Designing a minibinder against 3-hydroxybutyryl-CoA dehydrogenase

The binder covers a mostly helical patch of 3-hydroxybutyryl-CoA dehydrogenase, where alanines, leucines, isoleucines and methionines lie alongside several polar residues and an arginine. All structures and changes in binding described here are computed predictions, not measurements.

Target sequence: MHSKLPRLLGVLGAGQMGAGIAQLAAMKGLDVILCDMHSAAVERSIAATNRSLSKMVSKQQLTQEQADSAFSRIRRVTDMQVLGQADFVVEAINECETSKKAAFLLLDRIMKPEAMLASNTSSISITRLAAVTRQPHRVIGMHYMNPVVTMKLVELIRGIATSEETFNTAQELAQFLGKETCISQDRPGFIVNRVLMPMINEAFYTLMEGVGSAEDIDRGMKLGTNQPMGPLQLADFIGLDTCLSIMRVLHSGTGDSKYRPCPLLVQYVDAGWLGNKVYKGVFDYPKPAC

Starting binder, 90 residues: MKIISREEVVEAFELVIEMIKDQGEEEAADVLQDLLDLLLESDDDDYFSADTNENFREARFFLIAMGKYYSKGASPEKQALFRRYLEILQ

Predicted complex (target, then binder):
């Protein structure tokens, strides 16, 4: 029994991640306020949630009644003041530290004193975000994986001030949402990116140095480690620009040259070969018909 | 939608920053100043539109949200001036 679960969850940011977090929580029975000032983002989130829920109904993963109930639990607003009603808010706006600091500062002022704040950030220090609030012990990182509804992991990131109460509440919430957690300290790349991105970067060095073809590197890793996808195809799915950005976070955040981005990765990004989303990265991807 | 001049954006930010400072919240004022600086560094346009400029869209969002919050404690003169800028921003 999770007697301390938030009764009303707030989500700031109605992009892909925020909409997914709101949908997941609503599917599990939580009331949700989903906030984004841009009405077009809110409208896109409505359509995306409807498509996702309808797909689950067609696959018999949900009944239509369950989908309708989940949809009805999400209150969509453009006024940030409404988030003041929430017991727990997950911030999922653009990955810009200045913007996230503004969000945390204002949320701290409008929310109840006992309310808790989380960021879905993949790269920004939780400690720094907490420092703009008056209650840094109530701030934690909850880094969801994309797609939010289907991925099993949430990274929990403790800032230096994050209290045990805040950590325990976030862990219980993640588990209630059907997620397994891993616990990270507030260091560059947390756990997954700290391990995965250097592996991808090394795959680019292996390619650049002519050790093997892109196909052989991916086949070797896929079959040799029993991983579901090779590192170069995975980089294309993530986006080479995203991989480069994360390597830069690791490089600058640690001060260690072993995290310097591979020059070939940089060249691919400079060329606009960003992966699946542009139909060209390390590999070529066919454009959809029409 | 609405187009606002670079000068009006700066004036609106400076008004809200002043309202925040008048209420003793230097840290909040610094955060809003950083948003303005980021916007001005990333864009040299004489006019902004939230429909076409993503950086302005985010800066505008927090300007409006913080302005609404801090105007409650501001002088009637600053409240009236903020209301004028709010109509232009929206």

The binder meets the target mainly through its second and third helices. Each variant makes one swap in the parent sequence, meaning the best design so far, and is compared with it.

Problem: Binder F61, in helix 3, rests against target M37 and M80. What does F61G do to the predicted strength of the complex?

Solution: It strengthens it, and F61G joins the parent sequence. Glycine only grazes target M37, but the binder's neighbouring F62 now lies against that methionine. Removing one bulky ring may let the other settle more effectively.

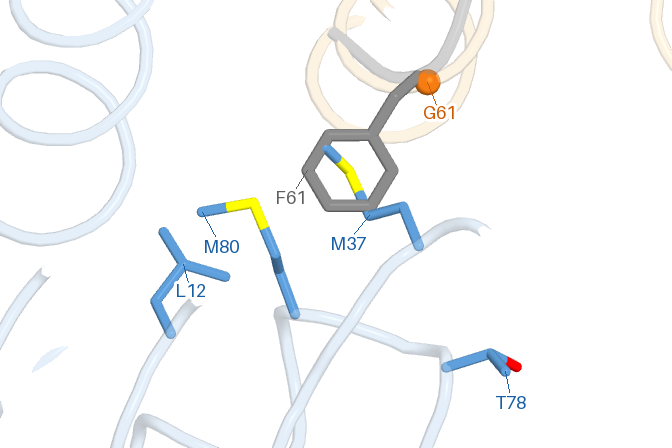
F61G beside target L12, M37, T78 and M80, with the old side chain gray, the new residue orange and target residues blue. Each close-up shows one of several predicted models, with close polar atoms joined by dashes; the text follows the consensus of the predictions, so the two can differ.

Problem: Binder A65, in helix 3, lightly touches target M37, M80 and L106. At a best estimate, does A65S strengthen, weaken or preserve binding?

Solution: It preserves it, by this prediction, and the parent sequence keeps alanine. Serine makes the same faint contacts, so its hydroxyl seems to add little among these nonpolar neighbours.

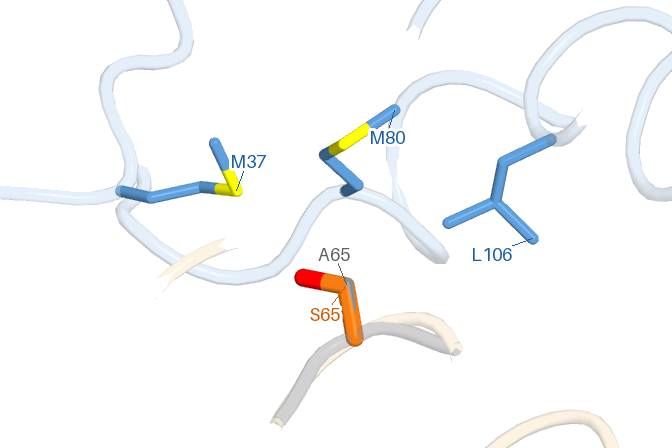
A65S with target M37, M80 and L106.

Problem: Binder Y70, in helix 3, hydrogen-bonds to target R109. Relative to the parent sequence, would Y70R be expected to raise or lower binding?

Solution: Lower it, most likely, and by a lot, so tyrosine stays. The new arginine puts a positive charge close to target R109. Repulsion in place of a hydrogen bond probably outweighs a contact gained between binder M66 and target L106.

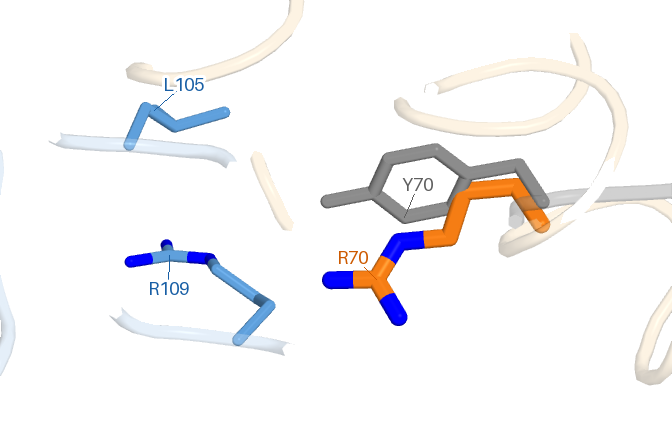
Y70R with target L105 and R109.

Problem: Binder Y69, in helix 3, lies across target L106, R109 and I110. Is the predicted effect of Y69F on affinity enhancing, neutral or detrimental?

Solution: Neutral, and the swap is not kept. Phenylalanine meets the same residues, which suggests that the ring does the work and the hydroxyl is dispensable.

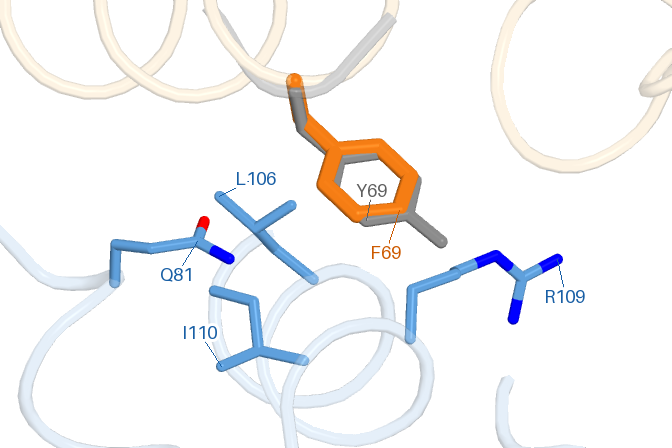
Y69F with target Q81, L106, R109 and I110.

Problem: Binder Y70 offers target R109 a hydrogen bond from an uncharged side chain. What does Y70E do to the modelled strength of the complex?

Solution: It weakens it, and the parent sequence stands. Glutamate forms a salt bridge with target R109, but contacts shift elsewhere. Binder V31 gains target K101 and V132, and binder A65 gains target L106, while binder L35 loses target A102, and binder E58 and F62 no longer sit snugly against target S99. Since either charge at position 70 does worse than tyrosine, its neutral ring may help seat the helix.

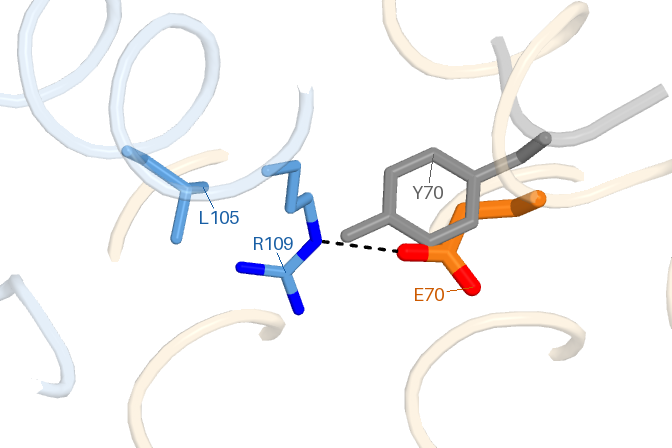
Y70E with target L105 and R109.

Problem: The ring of binder Y69 spans target L106, R109 and I110. Would you estimate that Y69L strengthens, weakens or preserves binding?

Solution: It weakens it, by this prediction, and is dropped. Leucine reaches only target R109. Binder F62, A65 and M66 pick up target L106, while binder E58 loosens against target S99. Given that phenylalanine is tolerated, the position seems to need an aromatic ring's breadth as well as nonpolar character.

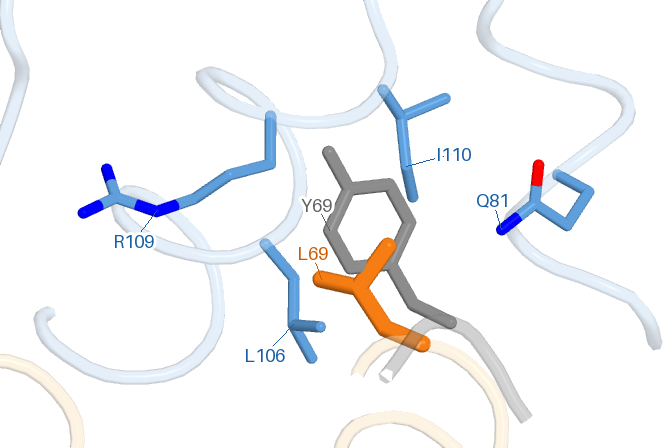
Y69L with target Q81, L106, R109 and I110.

Problem: Binder A28, in helix 2, sits against target L105. Would A28W be expected to raise or lower binding relative to the parent sequence?

Solution: Lower it sharply, most likely, so alanine remains. Tryptophan contacts target L105 and R109, and binder V31 and M66 gain contacts too. However, binder Y69 loses target I110, and binder Y70 loses its hydrogen bond to target R109. The large ring probably wedges apart surfaces that alanine lets come close.

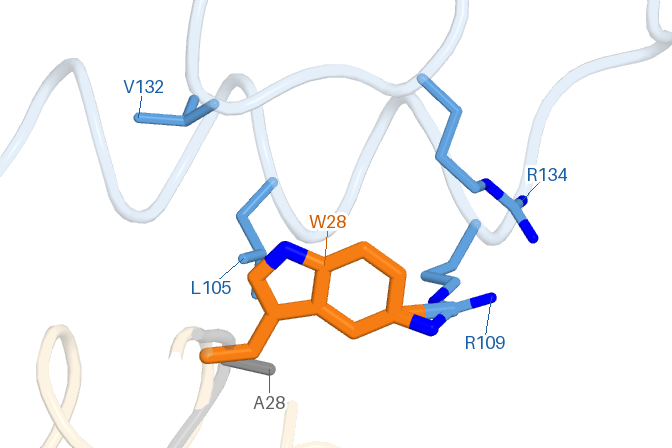
A28W with target L105, R109, V132 and R134.

Problem: Binder D34, in helix 2, just brushes target T98. How would you classify the computed effect of D34N on affinity: enhancing, neutral or detrimental?

Solution: Neutral, leaving the parent sequence as it is. Asparagine brushes the same threonine, so the negative charge appears unimportant here.

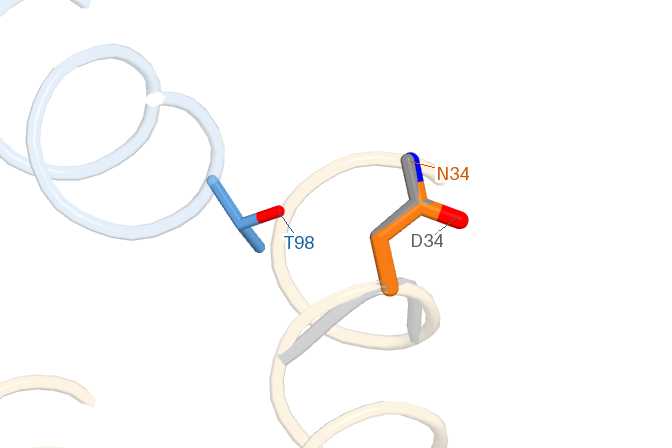
D34N with target T98.

Problem: Binder R60, in helix 3, has only a glancing contact with target M37. What does R60A do to the predicted strength of the complex?

Solution: Nothing notable, and arginine stays. Alanine makes no lasting contact with the target, which suggests that the long side chain contributes little to the interface.

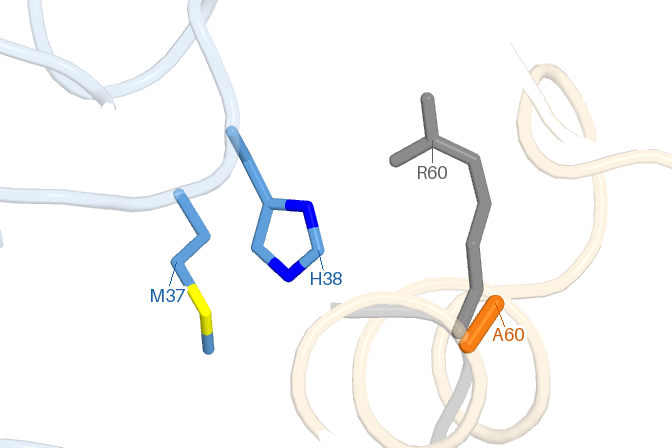
R60A with target M37 and H38.

Problem: Binder D34 carries a negative charge just within reach of target T98. What is your best estimate: does D34K strengthen, weaken or preserve binding?

Solution: It preserves it, as modelled, and is not carried forward. Lysine lies more fully against target T98. Binder E27 and V31 gain target V132 and K101 respectively, while binder L35 loses target A102. With acid, amide and base faring alike, this looks like a permissive edge position.

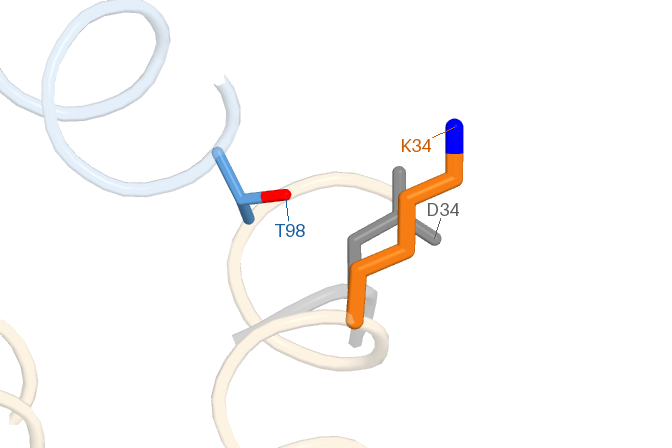
D34K with target T98.

Problem: Binder L35, in helix 2, nestles against target T98 and A102. Compared with the parent sequence, would L35Y be expected to raise or lower binding?

Solution: Lower it greatly, most likely, so leucine is retained. Tyrosine keeps those partners and adds target S99, while binder E58 and F62 lose their close fit to that serine. The larger side chain may crowd helix 3 out of place, and new contacts from binder V31 and M66 do not compensate.

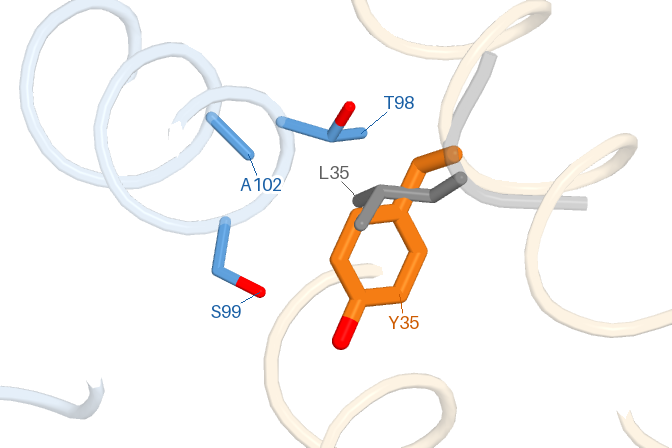
L35Y with target T98, S99 and A102.

Problem: Binder E58, in helix 3, leans on target S99 and hydrogen-bonds to it. Is E58A predicted to be enhancing, neutral or detrimental for affinity?

Solution: Neutral, and the parent sequence keeps glutamate. Alanine loses the hydrogen bond and hardly reaches the serine. The bond may be worth little because water can satisfy both partners about as well.

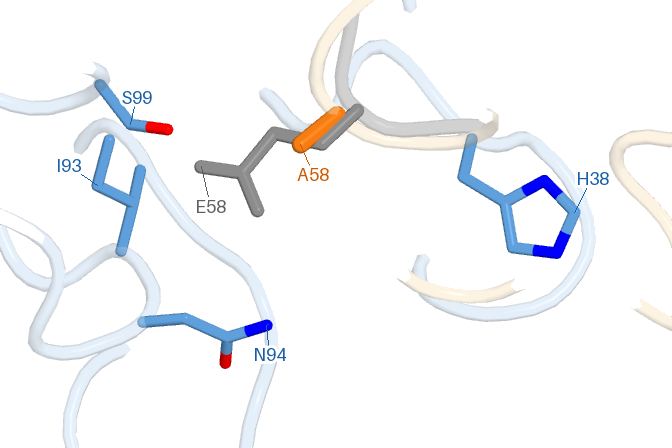
E58A with target H38, I93, N94 and S99.

Problem: Binder R60 skims target M37. What does R60H do to the computed strength of the complex?

Solution: Nothing notable, so the swap is set aside. Histidine grazes target H38 instead. Binder E27 gains target V132, and binder E58 shifts its packing from target S99 to N94. As with alanine, the result suggests a peripheral position.

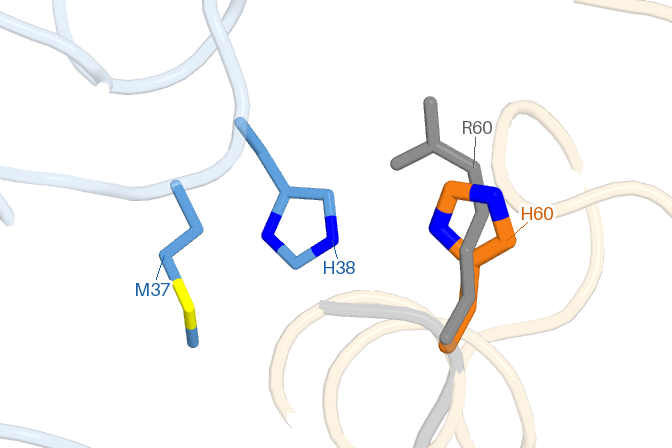
R60H with target M37 and H38.

Problem: Binder L35 presents a branched, nonpolar side chain to target T98 and A102. By your estimate, does L35H strengthen, weaken or preserve binding?

Solution: It weakens it severely, by this prediction, and is discarded. Histidine contacts target T98 and S99 but not A102. That loss cannot explain both swaps here, because tyrosine keeps the contact. More likely, flat rings bearing polar groups fit poorly where leucine fits well.

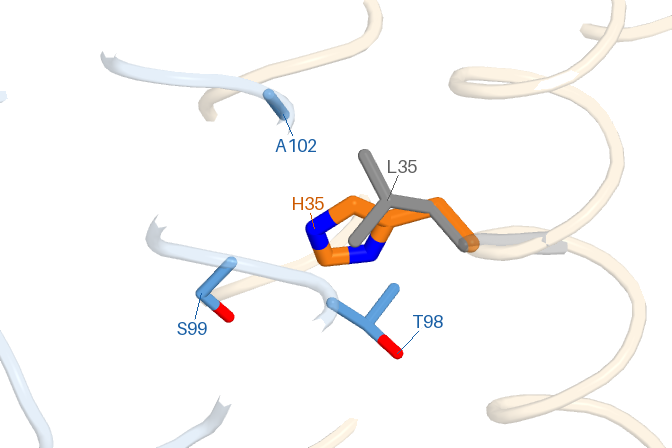
L35H with target T98, S99 and A102.

Problem: Binder M66, in helix 3, makes faint contact with target L105 and L106. Relative to the parent sequence, would M66F be expected to raise or lower binding?

Solution: Raise it, most likely, and M66F joins the parent sequence. Phenylalanine presses against target A102, L105 and L106. Its broad, rigid ring probably buries this nonpolar patch better than flexible methionine does.

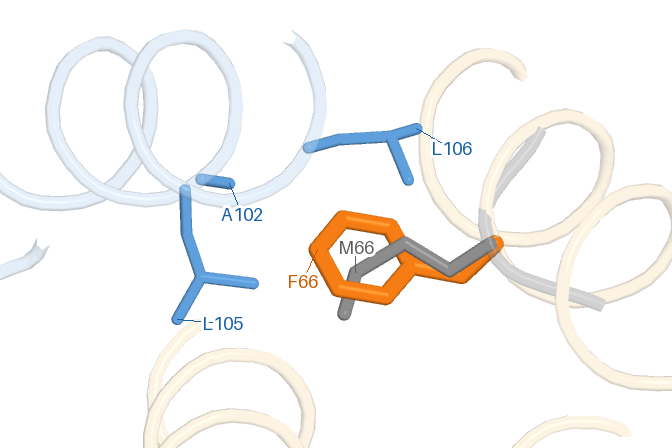
M66F with target A102, L105 and L106.

The best design overall combines F61G and M66F. It is predicted to bind far better than the start, and its interface is modelled with confidence.

Final sequence: MKIISREEVVEAFELVIEMIKDQGEEEAADVLQDLLDLLLESDDDDYFSADTNENFREARGFLIAFGKYYSKGASPEKQALFRRYLEILQ

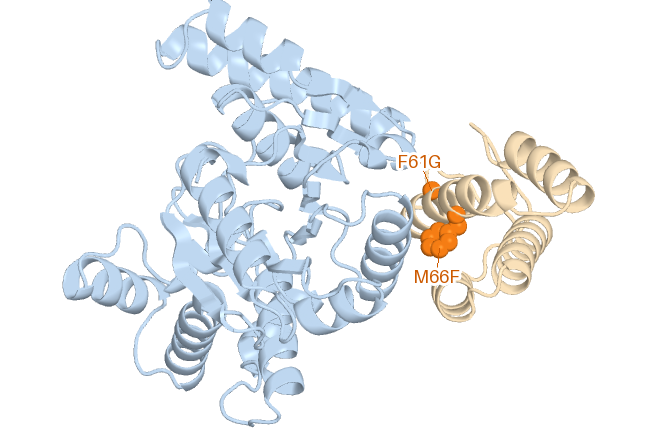
The whole final complex, with the target pale blue, the binder pale orange and the swaps F61G and M66F as orange spheres.

The predictions favor a closely fitted nonpolar face against the target helix that carries A102, L105 and L106. On binder helix 3, that means aromatic rings at 66 and 69, with tyrosine or phenylalanine serving at 69, and glycine over phenylalanine at 61. Binder F62 covers target M37, I93, S99, A102 and A103, though no variant tests it. On helix 2, they favor small alanine at 28 and aliphatic leucine at 35, on either side of the untested V31.

Around this core, binder E25 forms a salt bridge with target R109, and binder E54 and R57 hydrogen-bond to target N94 and H38 respectively, all likewise untested. Tyrosine is favored at binder position 70, although its hydrogen bond is not among the final design's contacts, so the reason remains uncertain. Binder positions 34, 58, 60 and 65 tolerate the swaps tried. The predictions favor avoiding great bulk at 28, polar rings at 35, loss of the ring at 69 and a charge of either sign at 70, especially a positive one facing target R109.